# Design review: an antibody Fv against Faa4p

The target is the long-chain fatty acid-CoA synthetase Faa4p from Mycobacteriaceae, and the sequence may cover only one domain. All structures and binding outcomes here come from computation, not measurement.

Target sequence: MPMQPTLRRAQSLRSSRTHRKSFPTIGQSFDIEVTRETSGWLIRIPEIGGVTRARHRATVELAAREYIAERTGIPIGYIAIFVARETG

Starting Fv: VH: QVQLVQSGAEVKKPGSSVKVSCKASGGSLYKYLISWVRQAPGQGLEYLGYILQALGLINYNEKFKGRVTITADKSTSTAYMELSSLRSEDTAVYYCARIGVLDDGGDGPFDVWGQGTMVTVSS VL: DVVMTQSPLSLPVTLGQPASISCRSSQSLLFEDGNNYLNWFQQRPGQSPRRLIYKASNRASGVPDRFSGSGSGTDFTLKISRVEAEDVGVYYCMQNVDVPITFGQGTKLEIK

Structure prediction before any mutation:
């Protein structure tokens, strides 16, 4: 069986209705580079040559996941984000 | 503008393997997620897996673990799905599909499906 | 796996009348980003499937506005405001929040 070329255990925020716990799942990881701007954060996603933005640092990883899902078709729950570089 | 053209129908014996091809015409498969989906006669759609060749990404539905192999050849713009250890319940139409960017980009790609390949498994 | 359940499985409709198809998922399709990763596909007789709706309520490019999607979490609906002859076929819901991608059983829409 062919191995998936890039697998990391990813923390998933999907949960049951009543109890939210972080359960590791195997996901497809992407590195991002983030830079503070005057009114938000610039997000570079080198592996797909992508650029997007988020208003708040707390939403950067979610914005990156949404962008990657829309550009690649990979289901969003299978996408993991690792911030490789942060400036600002 | 891009079309996905699949190889022709196949009749196979139980225990053998089948390899279905999916060739892009008017475009490339390399940087797009190419999914494989099957449909047994009178039944619904079932996901087999995908490949995104440019990123070296492959995902398989665990239901078919060990029996499905998905590959692609950049030089011929062709993706392949091989299903081994065939059983009668593998009789189905097998589709490839390019899952593209949603229309939020204005001119982004949209879903493109191959015409389907009937695989019949019978003694 | 996320189980997708459609109802009805067969839907005879009079031309020009509305149609409604339900889809329920065994797990929430609402992701942390506030989007529901639920899609609707149409498969006309003898054709490959075609995406109609993505993220529960957004029409794909070229899809007529008589098609609309709604719902959140685990309950979703596809509506056709006025059924036309070209709408005959099988309609599938599909989740793409997680792998494996899973489909509903299909709803066959027929003109009665």
């Amino acid at each position: 069986m062919p191995m998936q070329p890039t697998l990391r255990r990813a923390q998933s925020l999907r949960s049951s209705r009543t109890h939210r716990k972080s359960f590791p799942t195997i996901g497809q990881s992407f590195d991002i580079e983030v830079t503070r701007e005057t009114s938000g954060w610039l997000i570079r996603i080198p592996e797909i040559g992508g650029v997007t933005r988020a208003r708040h640092r707390a939403t950067v990883e979610l914005a990156a996941r949404e962008y990657i899902a829309e550009r690649t078709g990979i289901p969003i729950g299978y996408i993991a984000i690792f911030v490789a570089r942060e400036t600002g | 503008q891009v079309q996905l053209v699949q190889s022709g129908a196949e009749v196979k014996k139980p225990g053998s393997s089948v390899k279905v091809s999916c060739k892009a015409s008017g475009g490339s498969l390399y940087k797009y997620l190419i999914s494989w989906v099957r449909q047994a006669p009178g039944q619904g759609l079932e996901y087999l897996g995908y490949i995104l060749q440019a990123l070296g990404l492959i995902n398989y539905n665990e239901k078919f673990k060990g029996r499905v192999t998905i590959t692609a050849d950049k030089s011929t713009s062709t993706a392949y799905m091989e299903l081994s250890s065939l059983r009668s319940e593998d009789t189905a139409v097998y589709y490839c599909a390019r899952i593209g960017v949603l229309d939020d980009g204005g001119d982004g790609p949209f879903d493109v499906w191959g015409q389907g390949t009937m695989v019949t498994v019978s003694s | 796996d996320v189980v997708m359940t459609q109802s009805p499985l067969s839907l005879p409709v009079t031309l020009g009348q509305p149609a409604s198809i339900s889809c329920r998922s065994s797990q929430s399709l609402l992701f942390e980003d506030g989007n529901n990763y639920l899609n609707w596909f149409q498969q006309r007789p003898g054709q490959s499937p075609r995406r109609l709706i993505y993220k529960a309520s957004n029409r794909a490019s070229g899809v007529p506005d008589r098609f609309s999607g709604s719902g959140s979490g685990t309950d979703f609906t596809l509506k056709i405001s006025r059924v036309e002859a070209e709408d005959v076929g099988v309609y599938y819901c599909m989740q793409n929040v997680d792998v494996p991608i899973t489909f509903g059983q299909g709803t066959k829409l027929e003109i009665k």

The site centres on a charged helical stretch (L62, R65, E66, E70, R71, T72) and the more hydrophobic segment from G73 to Y78, with Q28 and I48 nearby. Binder residues are marked HC (heavy chain) or LC (light chain), and unmarked residues are the target's. Numbering is sequential along each chain. Each step modifies the incumbent, the best design so far, and is judged against it.

## CDR-L1 at I76, and CDR-H2

Step 1 substitutes F to L at LC position 31, where phenylalanine lies against R65, I76 and G77. Should it be adopted, the target is predicted to be held about equally tightly, so the starting design stays. Leucine keeps only the I76 contact, suggesting that a smaller hydrophobe can suffice.

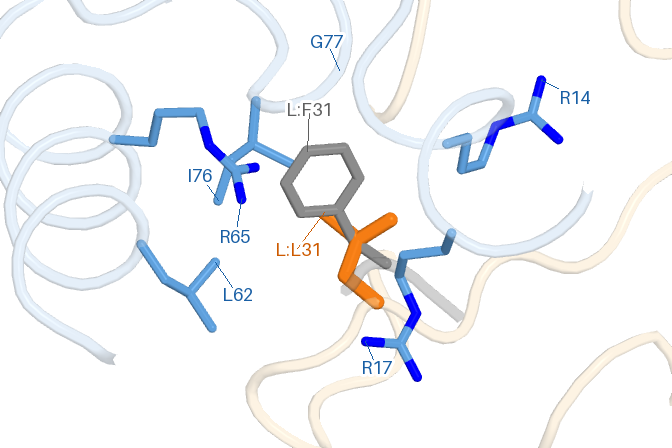
F to L at LC 31 near R65, I76 and G77, with the old side chain gray, the new one orange and target residues blue. In every panel, a dashed line is a polar contact in that particular model; the text follows the consensus of the predictions, so the two can differ.

Step 2 pairs G to A at HC position 56, which grazes P5, with Y to R at LC position 37, which rests on I76. Our calculations indicate that the pair strongly disfavors complex formation, and it is dropped. No reliable binding arrangement emerges, so neither substitution can be singled out.

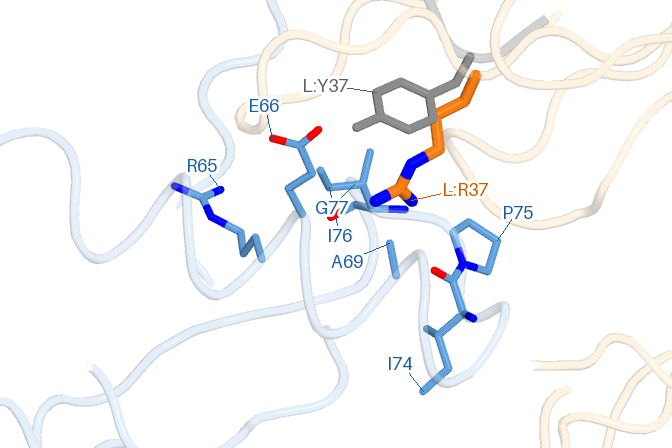
Y to R at LC 37, overlaid on the incumbent's pose near R65, E66 and I76.

## CDR-H3 at the helix end, and Q28

Step 3 changes V to G at HC position 101, where valine only brushes E70 and R71. For this substitution, predicted binding is much higher, and the variant becomes the incumbent. Glycine lightly touches E70 through G73, while HC L102 gains packing against R71. Removing a β-branched side chain may let the loop fit the helix end better, outweighing lost LC polar contacts with E66.

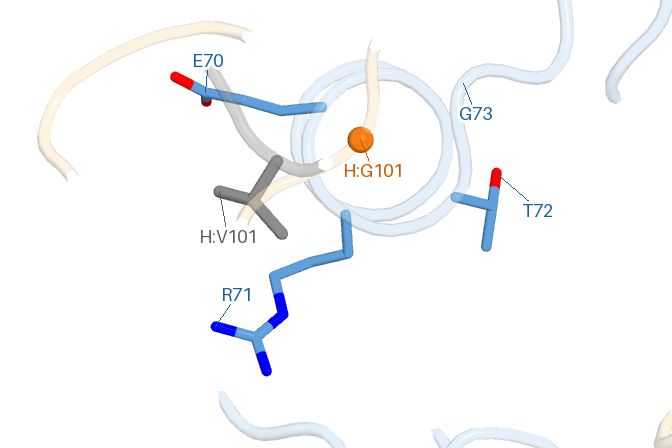
V to G at HC 101, beside E70, R71, T72 and G73.

Step 4 brings us to L to S at HC position 57 and L to H at HC position 102. The first leucine contacts Q28, and the second meets E70 and R71 through packing and backbone hydrogen bonds. The pair hardly changes modelled binding and is not kept. Serine hydrogen-bonds to Q28, while histidine retains the E70 packing and R71 backbone bond, so polar replacements seem tolerable together.

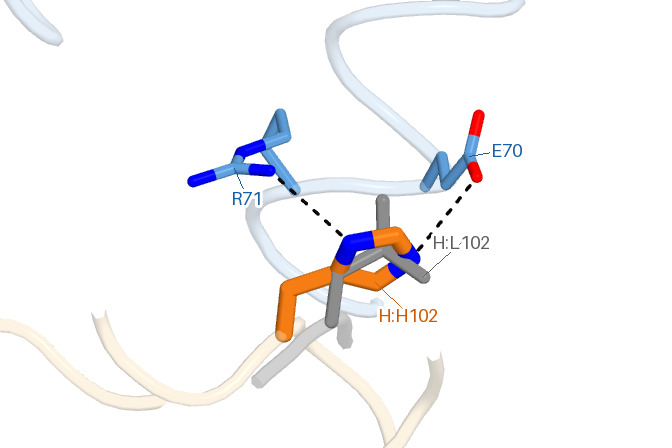
L to H at HC 102, beside E70 and R71.

## CDR-L1 between I76 and E66

Step 5 substitutes Y to V at LC position 37, replacing the ring against I76. Should it be adopted, the target is expected to be held far more weakly, so tyrosine stays. Valine scarcely reaches I76, and a new contact between LC N96 and P75 apparently cannot compensate. The ring's reach and broad surface probably matter.

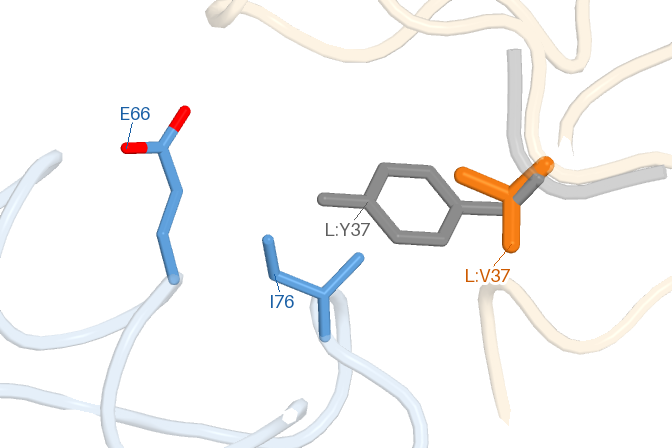
Y to V at LC 37, with E66 and I76.

Step 6 combines D to N at LC position 33 with N to D at LC position 35. The old aspartate contacts L62 and the like-charged E66, while the old asparagine skims E66. Our calculations indicate that the swap favors complex formation, and both substitutions carry forward. LC N33 keeps the packing and hydrogen-bonds to E66, although LC D35 now puts negative charge near that glutamate. Neutralizing the more closely packed position plausibly helps, but neither substitution is tested alone.

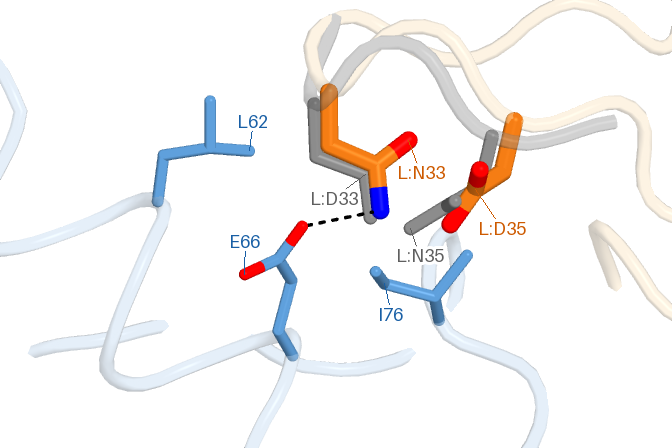
D to N at LC 33 and N to D at LC 35, with L62, E66 and I76.

## CDR-H2 at Q28

Step 7 changes L to I at HC position 57, which leans on Q28. For this substitution, predicted binding is steady, and the incumbent stays. The pose shifts, but isoleucine still meets Q28, as seems reasonable for a side chain of the same size.

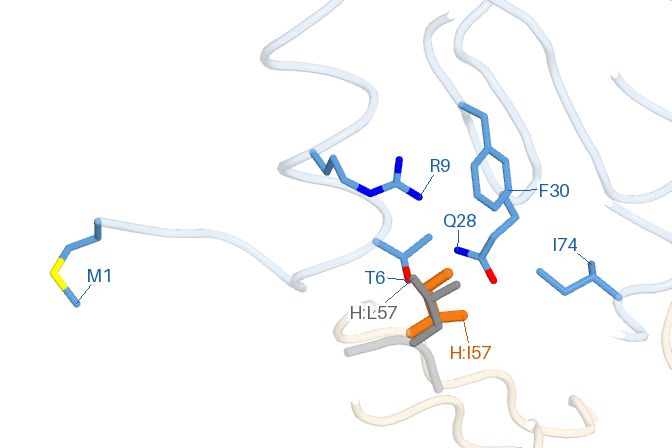
L to I at HC 57, near Q28, F30 and I74.

For step 8, consider L to W at HC position 57, the same Q28 contact. It hurts modelled binding and is set aside. Tryptophan reaches I74 and Y78 as well as Q28, in a shifted pose. Accommodating the bulky ring may cost more than the added contacts return.

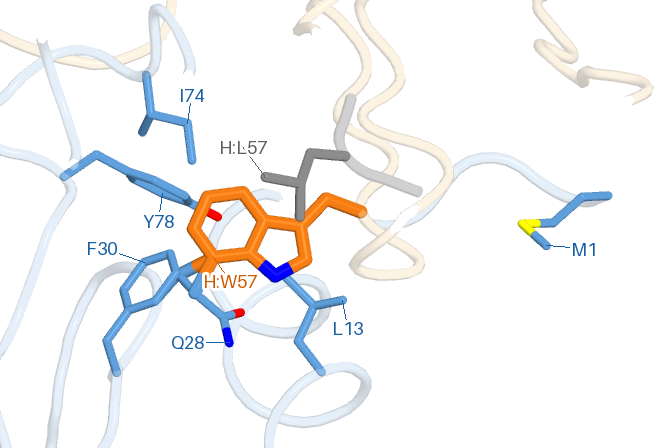
L to W at HC 57, near Q28, I74 and Y78.

## Along the charged helix

Step 9 substitutes N to H at LC position 33, where asparagine touches L62 and hydrogen-bonds to E66. Should it be adopted, the target is predicted to be held more weakly, so asparagine remains. The pose moves and histidine finds no lasting contact, perhaps because its ring cannot reproduce the amide's bonding geometry.

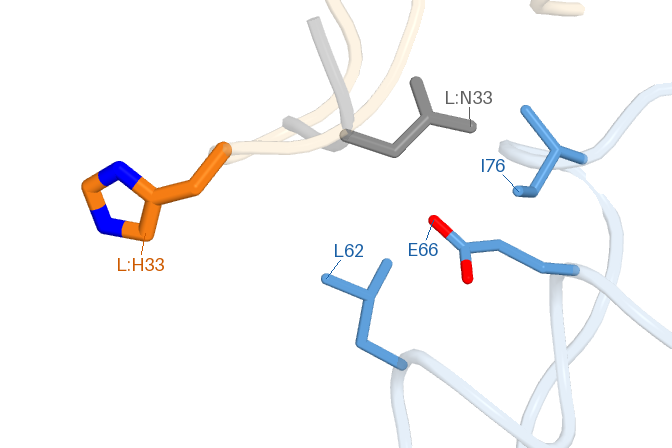
N to H at LC 33, with L62, E66 and I76.

Step 10 joins L to R at HC position 102 with F to L at LC position 31. The HC leucine meets E70 through packing and a backbone bond, and the phenylalanine spans L62, R65, I76 and G77. Our calculations indicate that the pair strongly disfavors complex formation, and it is dropped. There is no dependable pose to interpret. Arginine near R71 is the likelier cause given step 1, but that step used a different incumbent.

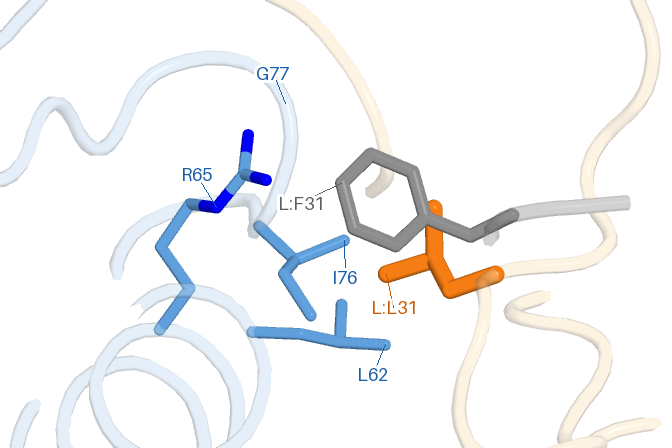
F to L at LC 31, overlaid on the incumbent's pose near L62, R65, I76 and G77.

## CDR-L3 at G77

Step 11 changes V to L at LC position 97, whose backbone hydrogen-bonds to that of G77. For this substitution, computed binding is essentially steady, and valine stays. The bond persists, presumably because it depends little on the side chain.

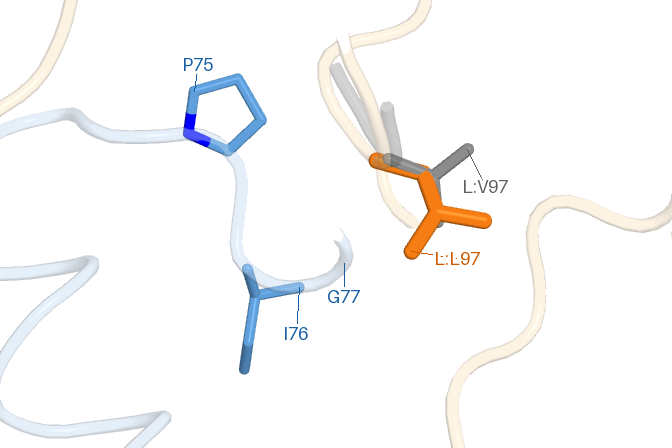
V to L at LC 97 near P75, I76 and G77, with the old binder overlaid on the new pose.

## The HC loops around R71 to G73

Step 12 turns to I to S at HC position 99, where isoleucine has no consistent target contact. It helps predicted binding and joins the incumbent. Serine only grazes T72 and G73, but HC G101 and HC L102 gain backbone hydrogen bonds with R71, and HC L102 leaves E70 and reaches I48. The benefit is probably indirect, with a smaller residue letting CDR-H3 resettle.

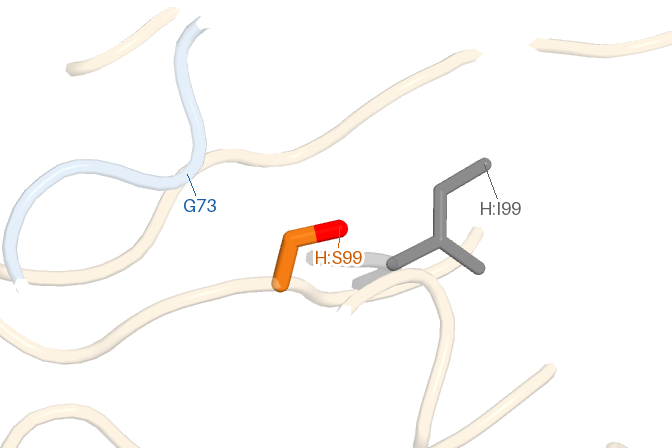
I to S at HC 99, near G73.

Step 13 pairs L to S at HC position 33, which lies against G73, with G to D at HC position 101, backbone-bonded to R71. Should both be adopted, the target is expected to be held about as tightly, so neither is kept. Serine only skims T72 and G73, while aspartate preserves the R71 bond. New contacts, HC Y50 with I74 and HC G106 with E70, may offset the lost packing.

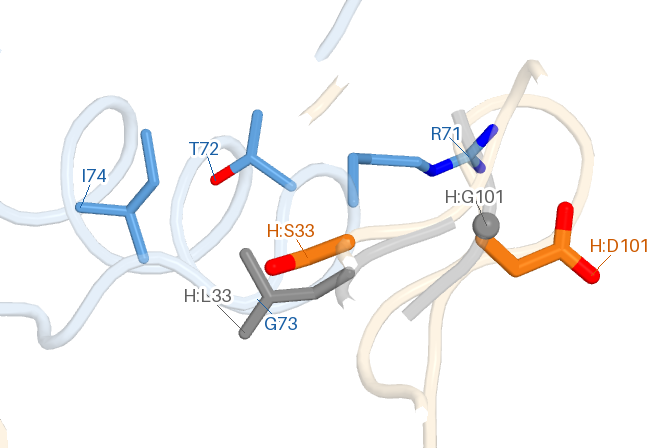
L to S at HC 33 and G to D at HC 101, beside R71 through I74.

Step 14 substitutes S to W at HC position 99, in light contact with T72 and G73. Our calculations indicate that this disfavors complex formation, so serine stays. Tryptophan merely brushes G73, and HC L102 loses its packing against T72, consistent with bulk here disturbing the loop.

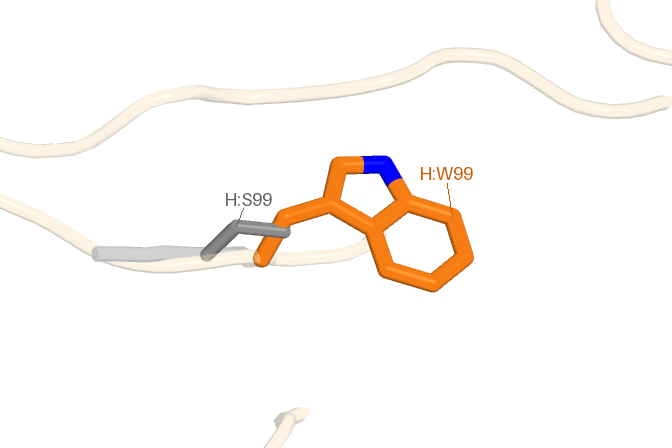
S to W at HC 99, with the old binder overlaid on the new pose and no target residue near enough to draw.

## The LC loops around P75 to Y78

Step 15 combines Y to L at LC position 37, against I76, with V to Y at LC position 99, against P75 and Y78. For this pair, predicted binding is far lower, and the incumbent stands. No trustworthy pose emerges. Lost coverage of I76 would fit step 5, though crowding near P75 could also contribute.

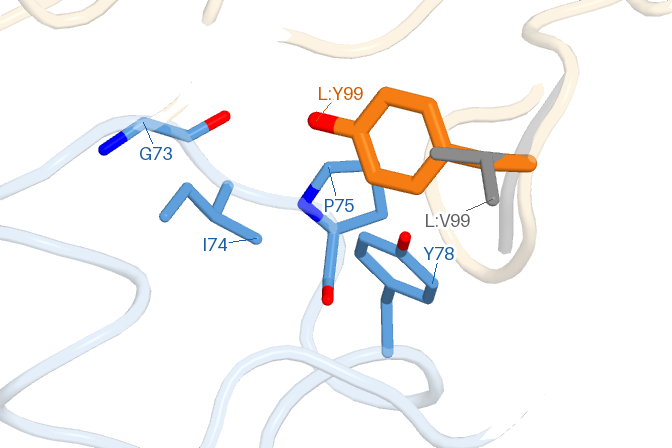
V to Y at LC 99, overlaid on the incumbent's pose near P75 and Y78.

## The whole interface

The best-ranked design is the step 12 variant, predicted to bind far better than the start. It carries HC S99, HC G101, LC N33 and LC D35.

Final Fv: VH: QVQLVQSGAEVKKPGSSVKVSCKASGGSLYKYLISWVRQAPGQGLEYLGYILQALGLINYNEKFKGRVTITADKSTSTAYMELSSLRSEDTAVYYCARSGGLDDGGDGPFDVWGQGTMVTVSS VL: DVVMTQSPLSLPVTLGQPASISCRSSQSLLFENGDNYLNWFQQRPGQSPRRLIYKASNRASGVPDRFSGSGSGTDFTLKISRVEAEDVGVYYCMQNVDVPITFGQGTKLEIK

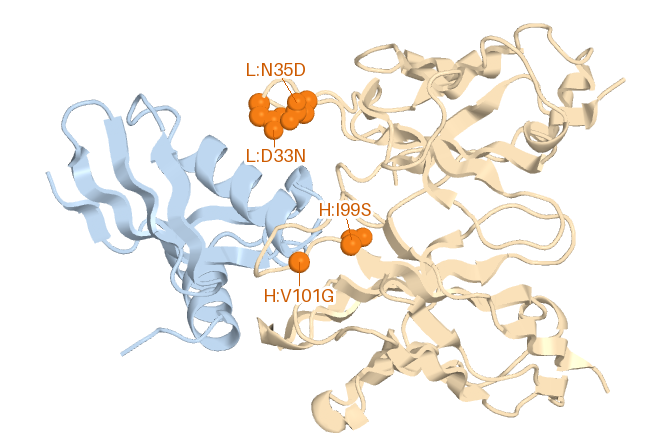
The final complex, with the target pale blue, the binder pale orange and side chains that differ from the start as orange spheres.

The predictions favor hydrophobic coverage of P75, I76 and Y78. Tyrosine at LC 37 is the clearest preference, since every variant replacing it ranks far worse. LC F31, LC V99 and LC I101 complete that surface, while valine or leucine at LC 97 supplies a backbone bond to G77. Along the helix, the preferred arrangement has a neutral amide at LC 33 bonding to E66, accompanied by LC D35, and a salt bridge from LC K55 to E70.

In CDR-H3, the predictions favor residues that appear to let the backbone engage R71: a small one at HC 99 and glycine over valine at HC 101, where aspartate is also tolerated alongside HC S33. Modest side chains suit HC 57 opposite Q28. The predictions argue against tryptophan at HC 57 or HC 99, histidine at LC 33, and arginine at HC 102 combined with leucine at LC 31.